# Substitutions in a nanobody designed against an ArsR family regulator

The target is an ArsR family transcriptional regulator from Rhodocyclales.

Target sequence: MSTTAEREATRIRRRAILSVLLFADVQTMPVRRLRDELEALYGQVVTVDRVRADVLWLADVGLVRAGADVAALTEDGRDVVLERKPMPGEA

Starting nanobody, numbered sequentially along the chain: EVQLVESGGGLVQPGGSLTLSCAASGSGSRFIIMAWYRQAPGKKRELVAGIDLLGELRYMDSVKGRFTISRDNAKNSVYLQMNSLRAEDTAVYYCAAFVSDSSGDLGLYWGQGTLVTVSS

Folding the sequences together gives this model.
């Protein structure tokens, strides 16, 4: 069971991942690079495993395509990060 | 309160130039990525150019070599120098920013847009 602070941190991190992918070349990035970008741009210090779990969650809801340690933004992912569609599970 | 205010749009002939400006305000906010998007009638907004806090640049292919994005960190302002303008560059141009507020929450903010018309 997650605390409110943990749920909020996860929500923020997942949106940050989408923003980094949106800005990335061909909107694709290795998971380790995503972890590094979260720290460099957003000051979020998290493990690669945490980011991998977030990428898998985002893939399950259709916002990214997950490969072997690579994430690519989908058309739905672009629409969510640009606020054309809501993030799944958030009102 | 985060606000983005664009300026510099107008009517210009093909081959001409314009400079768009976006002034960002917001006490305690970090402007992580600032970008210009454009929207022609009946189309989705598309990225034109972006610059992140570390100075990394992105351009859409059709504007490379013609447009230059730059950022003034002291003023939290972003600029788009548009040269060799073409009719297909006609659109409303929007300043956008991914902003981290003082509590760490992430927001996407848009300006009101500035119209660029490229026509003889």
């Amino acid at each position: 069971m997650s605390t409110t602070a943990e749920r909020e941190a996860t929500r923020i991190r997942r949106r940050a991942i989408l923003s980094v992918l949106l800005f990335a070349d061909v909107q694709t990035m290795p998971v380790r690079r995503l972890r590094d970008e979260l720290e460099a741009l957003y000051g979020q210090v998290v493990t690669v495993d945490r980011v991998r779990a977030d990428v898998l969650w985002l893939a399950d809801v259709g916002l990214v395509r997950a490969g072997a340690d690579v994430a690519a933004l989908t058309e739905d992912g672009r629409d969510v990060v640009l606020e054309r569609k809501p993030m799944p599970g958030e009102a | 309160e985060v606000q983005l205010v664009e300026s510099g749009g107008g009517l210009v002939q093909p081959g001409g130039s314009l400079t768009l400006s976006c002034a960002a305000s917001g006490s305690g906010s970090r402007f992580i990525i600032m970008a210009w998007y454009r929207q022609a009638p009946g189309k989705k907004r598309e990225l034109v150019a972006g610059i992140d806090l570390l100075g990394e640049l992105r351009y859409m292919d059709s504007v490379k070599g013609r447009f230059t994005i730059s950022r003034d960190n002291a003023k939290n302002s972003v600029y788009l120098q548009m040269n060799s303008l073409r009719a297909e560059d006609t659109a409303v141009y929007y300043c956008a920013a991914f902003v981290s507020d003082s509590s760490g929450d992430l927001g996407l903010y848009w300006g009101q847009g500035t119209l660029v018309t490229v026509s003889s």

All structures and effects on binding are computed estimates that have not been tested experimentally.

## G50E

Gly50, in the binder's CDR2, only grazes target Phe23. The prediction for G50E is a far worse binder. The mutant cannot be placed reliably on the target, possibly because a charged side chain fits poorly beside the aromatic ring.

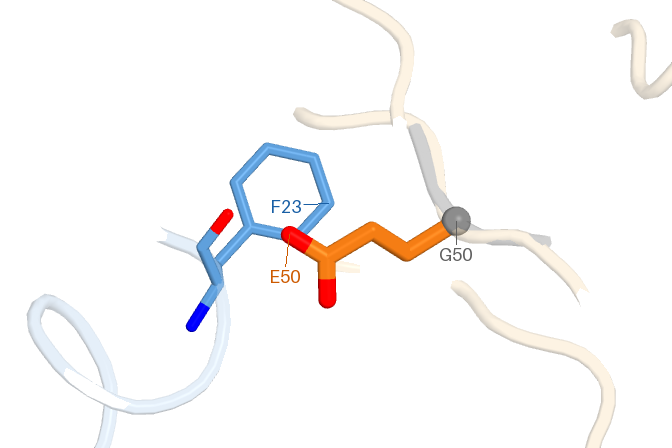
G50E overlaid on the incumbent's pose, with the old residue in gray, the new side chain in orange and target Phe23 in blue. Dashes in these pictures mark polar contacts in a single prediction; the discussion ignores those that don't recur across predictions.

## I33K

Ile33, in CDR1, rests against target Phe23. Our model suggests that I33K severely hinders recognition of the target. No dependable binding mode emerges, and the likely cost is the burial of a charge at a hydrophobic contact.

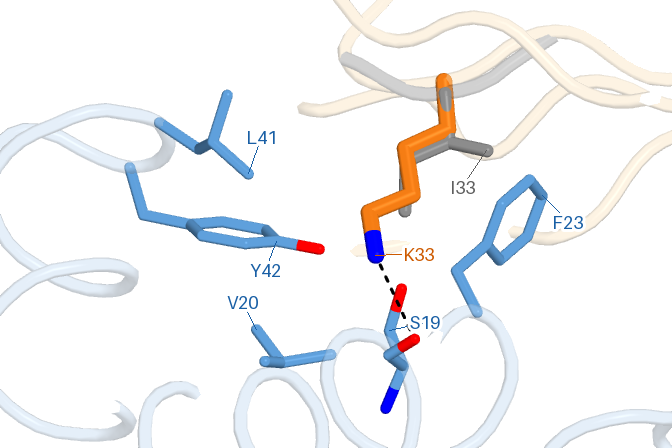
I33K with target Ser19, Val20, Phe23, Leu41 and Tyr42.

## L108Y

Leu108, in CDR3, lies against target Leu82 and Glu83. Next to the incumbent, the L108Y mutant is predicted to bind far worse. Its position on the target is uncertain; the rigid ring may be too large for the space that leucine fills.

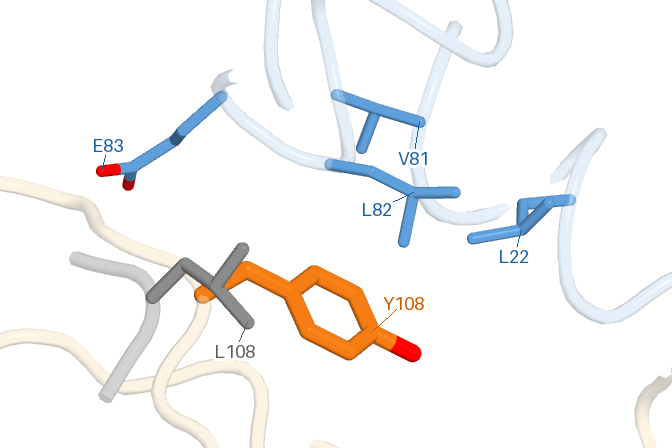
L108Y with target Leu22, Val81, Leu82 and Glu83.

## L106I

Leu106, in CDR3, contacts target Arg15, Ala16 and Tyr42. L106I gives a better predicted binder, which becomes the incumbent. Isoleucine keeps these partners and also reaches target Ile12. Branching closer to the backbone probably fits the same hydrophobic volume more snugly against this target helix.

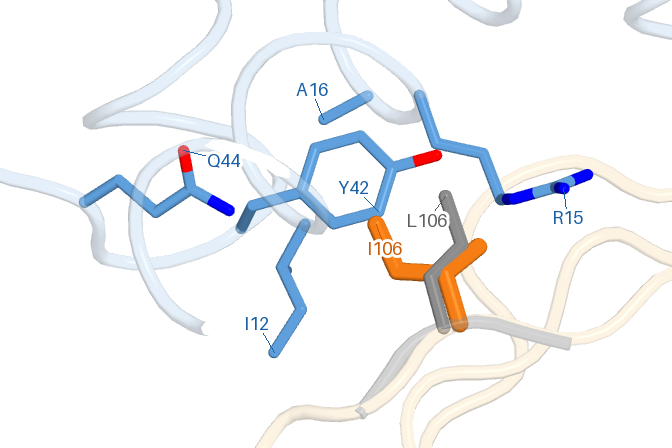
L106I with target Ile12, Arg15, Ala16 and Tyr42.

## I32Y

Ile32, in CDR1, sits against target Leu41 and Tyr42. Modeling suggests that I32Y strongly impairs recognition. The complex is no longer well defined, perhaps because the larger side chain crowds these residues at the end of a target helix.

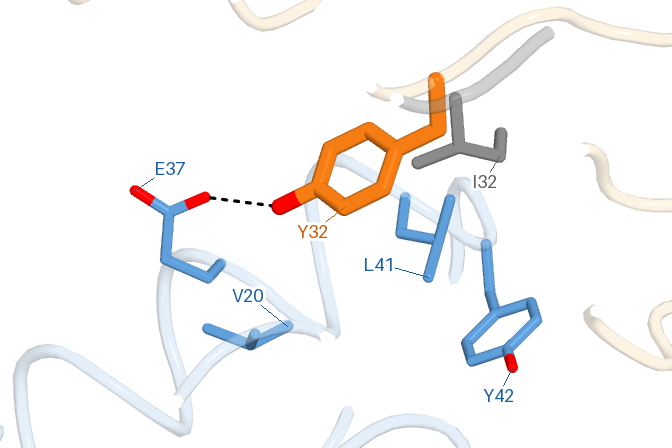
I32Y with target Val20, Glu37, Leu41 and Tyr42.

## L108I

This substitution moves the branch point of binder Leu108, which contacts target Leu82 and Glu83. Compared with the incumbent, the mutant is expected to bind worse. Both contacts persist, while binder Asp105 comes close to the like charge of target Glu8. That repulsion or a subtly poorer fit may be responsible, but the contacts do not settle the cause.

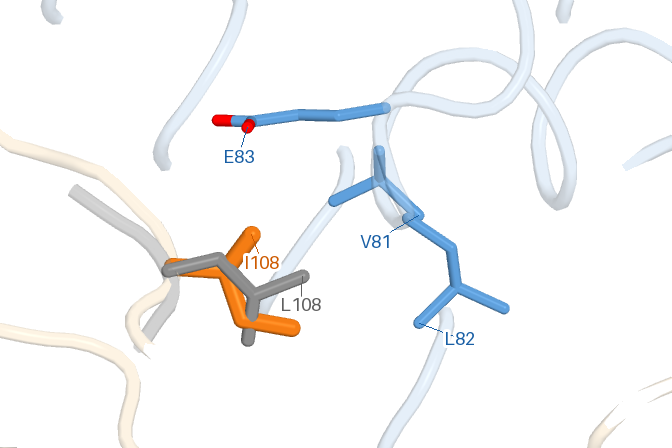
L108I with target Val81, Leu82 and Glu83.

## R58L+G104I+I106V

Binder Arg58 contacts target Phe23 and hydrogen-bonds to the backbone of target Ala24. In CDR3, Gly104 brushes target Ile12, and Ile106 meets target Ile12, Arg15, Ala16 and Tyr42. The computed result of R58L+G104I+I106V is a far worse binder. No reliable complex is obtained. Loss of the hydrogen bond or of glycine's flexibility could contribute, but the effects cannot be separated.

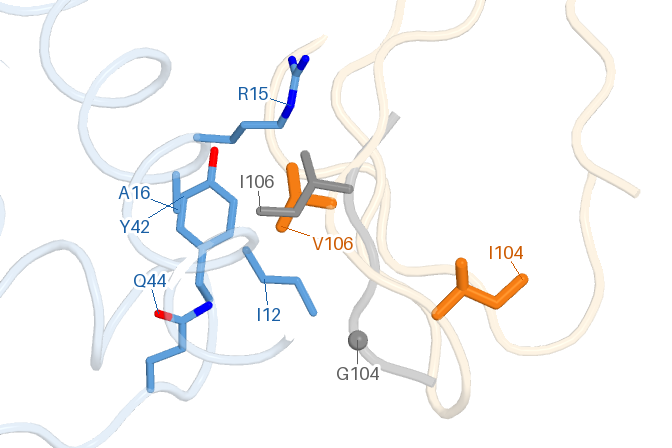
I106V and G104I with target Ile12, Arg15, Ala16 and Tyr42.

## G50V

G50V adds a nonpolar side chain to binder Gly50, at the edge of target Phe23. Our model indicates that it greatly hinders recognition. The binding mode is unresolved, as it is with glutamate. Since charged and nonpolar replacements fare alike, a lack of room is a likelier explanation than charge alone.

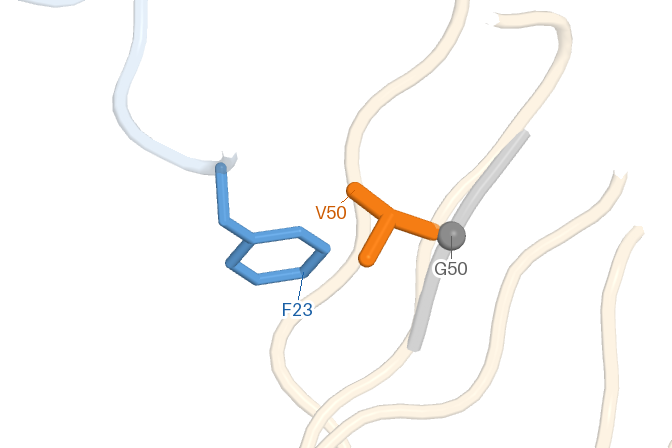
G50V overlaid on the incumbent's pose, with target Phe23.

## D52F+G104I+D105W

Binder Asp52 touches target Phe23 and Leu41 and lies near the like charge of target Glu37. Binder Gly104 skims target Ile12, and binder Asp105 forms a salt bridge with target Arg11. Relative to the incumbent, D52F+G104I+D105W is predicted to bind far worse. The mutant has no trustworthy placement. Added bulk at any of these sites may be the cause, possibly compounded by removal of the salt bridge.

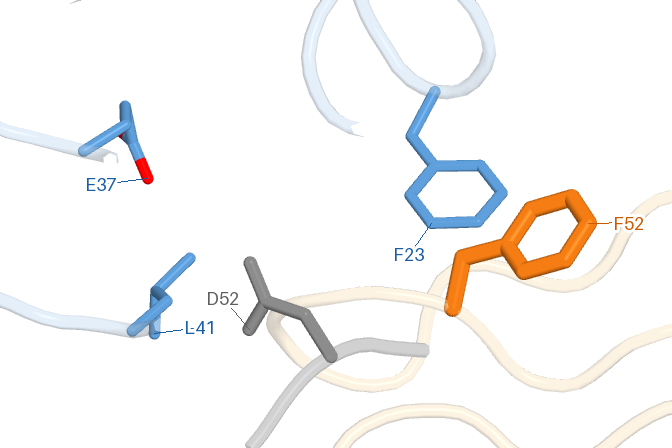
D52F with target Phe23, Glu37 and Leu41.

## D52N

D52N neutralizes binder Asp52, which contacts target Phe23 and Leu41 close to target Glu37. The prediction is essentially no change in binding, and the incumbent stays. Asn52 keeps the Leu41 contact but not the one with Phe23. Elsewhere, binder Ile33 reaches target Ser19, and binder Glu56 forms a salt bridge with target Arg33. Relief of the repulsion appears to be worth little, or to be offset by the lost packing.

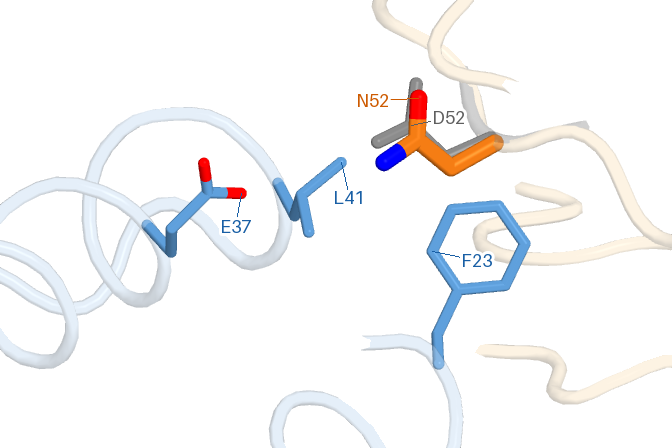
D52N with target Phe23, Glu37 and Leu41.

## R30M+I32V+F98I

Binder Arg30 hydrogen-bonds to the backbone of target Leu41, and binder Ile32 contacts target Leu41 and Tyr42. Phe98, in CDR3, spans target Ser19, Leu22 and Val81. Our model suggests that R30M+I32V+F98I hinders recognition.

Met30 loses the hydrogen bond, Val32 keeps its partners, and Ile98 retains only Ser19. Binder Ser100 gains contact with target Tyr42, binder Leu108 makes a backbone hydrogen bond to target Glu83, and binder Asp105 approaches the like charge of target Glu8. The losses at positions 30 and 98 plausibly outweigh the gains, although neither is tested alone.

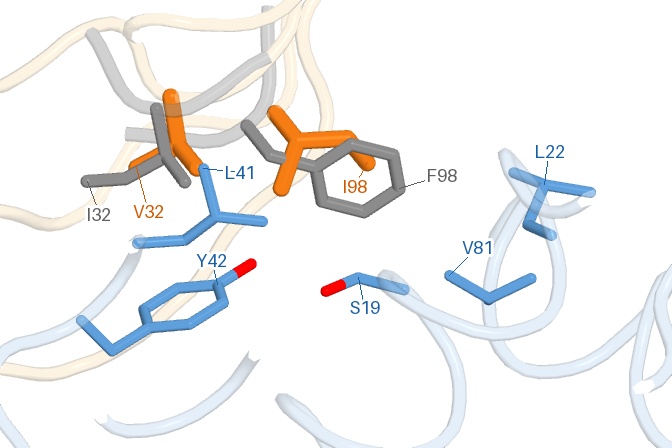
F98I and I32V with target Ser19, Leu22, Leu41, Tyr42 and Val81.

## E56L+L57W+D105E

Glu56 and Leu57, in CDR2, make only glancing contact with target Phe23, while binder Asp105 pairs with target Arg11. Against the incumbent, E56L+L57W+D105E is computed to bind far worse. The structure is too uncertain to show why. Crowding near Phe23 and altered salt-bridge geometry are both possible.

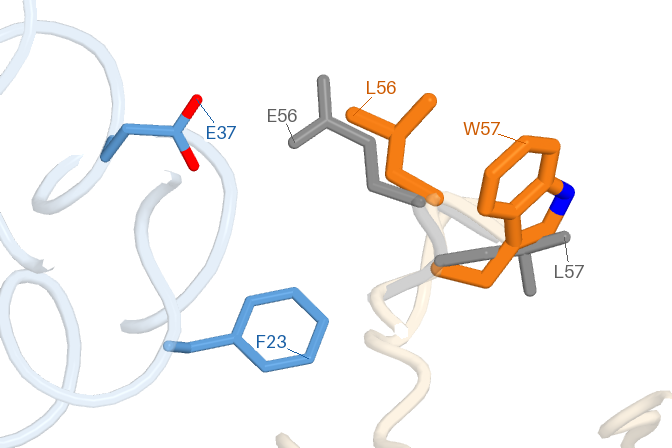
E56L and L57W overlaid on the incumbent's pose, with target Phe23 and Glu37.

## D52L

D52L puts a hydrophobic residue in place of binder Asp52, beside target Phe23, Leu41 and Glu37. The modeled outcome is a far worse binder. No convincing arrangement of the two proteins is found. Because asparagine is tolerated, the position seems to need a small polar side chain, with or without a charge.

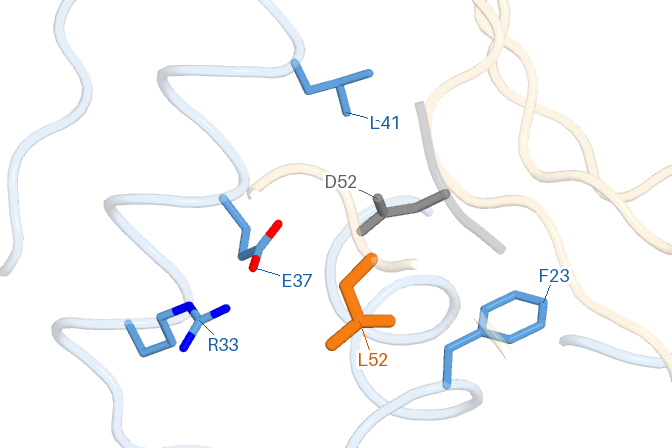
D52L with target Phe23, Arg33, Glu37 and Leu41.

## D52Y+E56S+I106L

Binder Asp52 contacts target Phe23 and Leu41, binder Glu56 grazes Phe23, and binder Ile106 lies against target Ile12, Arg15, Ala16 and Tyr42. Modeling indicates that D52Y+E56S+I106L sharply weakens recognition. The new contacts cannot be assigned reliably. The mutant reverses the favorable L106I substitution and puts a large ring at position 52, and either could contribute.

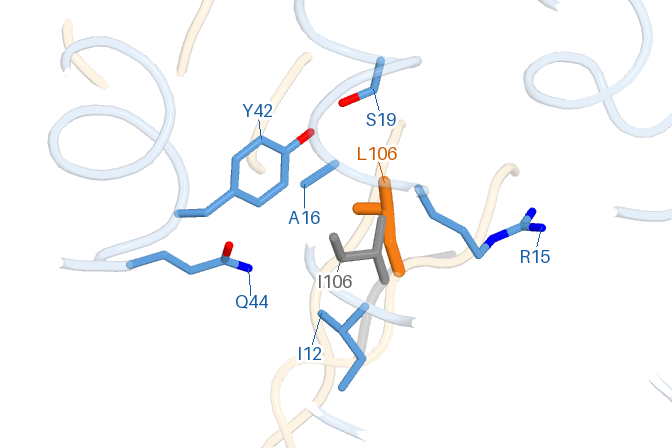
I106L with target Ile12, Arg15, Ala16, Ser19 and Tyr42.

## I32P+D52N+S100Q

Binder Ile32 contacts target Leu41 and Tyr42, and binder Asp52 touches target Phe23 and Leu41 near Glu37. Ser100, in CDR3, has no consistent partner. Next to the incumbent, I32P+D52N+S100Q is predicted to bind better, and all three substitutions are carried forward.

Pro32 preserves the contacts of isoleucine, and Asn52 keeps Leu41 without the repulsion. Gln100 lies against target Tyr42 and hydrogen-bonds to its backbone. Binder Ile33 also gains target Ser19, while binder Ala35 and Leu47 meet target Phe23. Since D52N alone is neutral, the benefit may come from glutamine's longer reach, proline's stiffening of CDR1, or the combination.

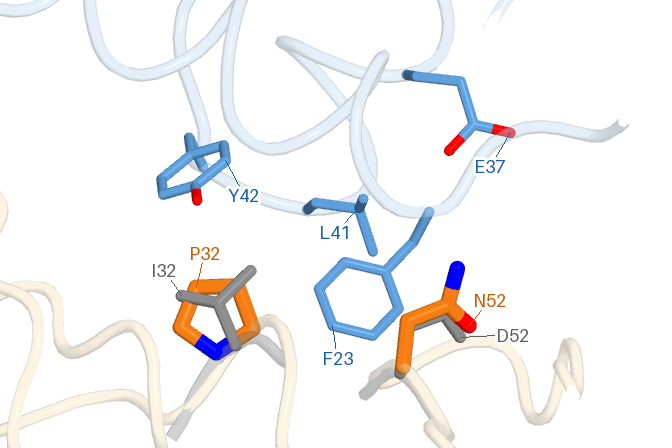
D52N and I32P with target Phe23, Glu37, Leu41 and Tyr42.

## L54N+D105N+I106V

Leu54, in CDR2, rests on target Ala40 and Leu41. Binder Asp105 pairs with target Arg11 and touches Ile12, and binder Ile106 contacts target Ile12, Arg15, Ala16 and Tyr42. L54N+D105N+I106V brings no appreciable change in predicted binding and is not retained.

Asn54 and Asn105 make only marginal contacts, the salt bridge disappears, and Val106 keeps just Arg15 and Tyr42. Target Phe23 loses binder Ala35, Leu47 and Phe98, but gains contact with binder Asn52 and a hydrogen bond from binder Arg58 to its backbone. Arg58 also reaches target Asp25. These CDR2 gains may compensate for the losses.

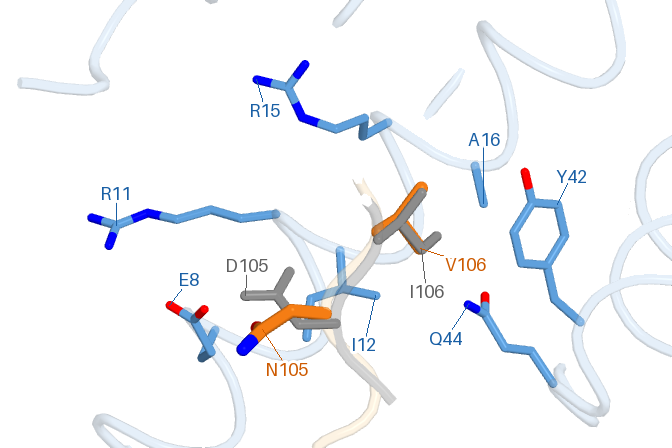
I106V and D105N with target Glu8, Arg11, Ile12, Arg15, Ala16 and Tyr42.

## V99T

Val99, in CDR3, has no persistent contact with the target. Our model suggests that V99T leaves recognition about the same, and the incumbent is kept. Threonine likewise finds no partner, which probably explains why its hydroxyl makes little difference.

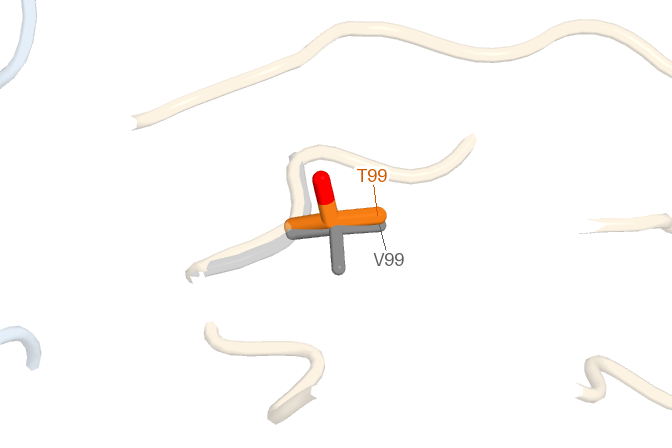
V99T, with no target residue near enough to be drawn.

## L54T

L54T shortens binder Leu54, which lies against target Ala40 and Leu41. Compared with the incumbent, the mutant is expected to bind better, and it is retained. Thr54 touches those residues only lightly. Binder Asn52 and Glu56 now contact target Phe23 and binder Arg58 hydrogen-bonds to its backbone, while binder Ala35, Leu47 and Phe98 release it.

A smaller residue may let CDR2 settle around Phe23. L54N+D105N+I106V shows a similar shift without a net benefit, perhaps because it also gives up CDR3 contacts.

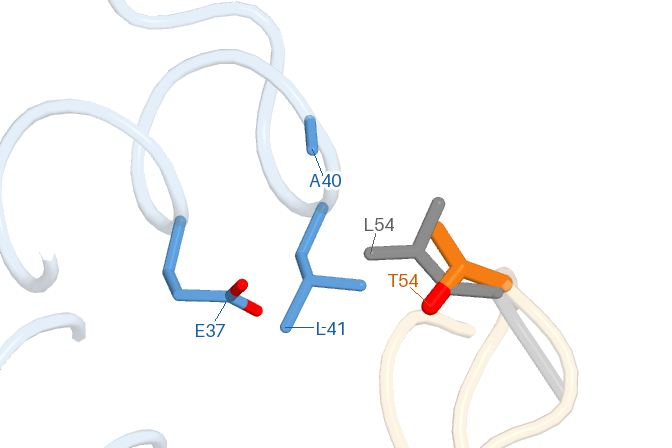
L54T with target Glu37, Ala40 and Leu41.

## I32P+D52N+L54T+S100Q+L106I

The best design overall carries these five substitutions and is predicted to bind far better than the starting nanobody, with a confidently modeled interface.

Final sequence: EVQLVESGGGLVQPGGSLTLSCAASGSGSRFPIMAWYRQAPGKKRELVAGINLTGELRYMDSVKGRFTISRDNAKNSVYLQMNSLRAEDTAVYYCAAFVQDSSGDIGLYWGQGTLVTVSS

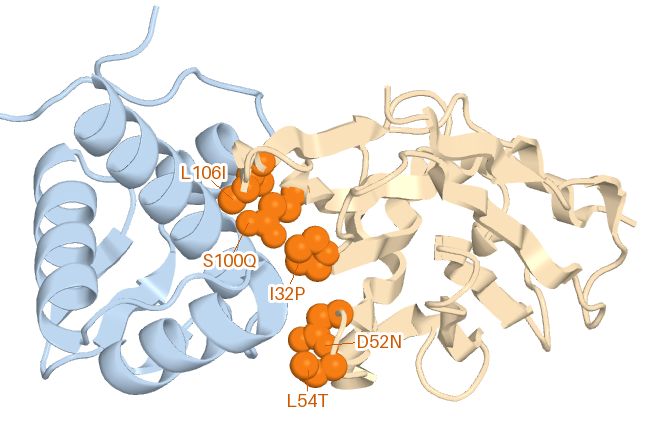
The whole final complex, with the target in pale blue, the binder in pale orange and the side chains that differ from the start as orange spheres.

The predictions favor a binder that covers target Phe23, Leu41 and Tyr42 and the neighboring helices with closely fitted nonpolar side chains. On the binder, these are Pro32, Ile33, Phe98, Ile106 and Leu108. Shape appears to matter as well as hydrophobicity, since isoleucine is preferred at position 106 and leucine at 108.

Around this core, the favored design uses long polar side chains, Arg30, Arg58 and Gln100, to hydrogen-bond to the target backbone, although each is varied only in combination. Small polar residues suit binder positions 52 and 54. Binder Glu56 and Asp105 form salt bridges with target Arg33 and Arg11, respectively, but the latter can be lost in one combination without a net predicted cost.

The predictions argue against replacing binder Gly50 with glutamate or valine, placing lysine at position 33, or introducing tyrosine at 32 or 108. Large hydrophobic side chains at position 52 are likewise best avoided.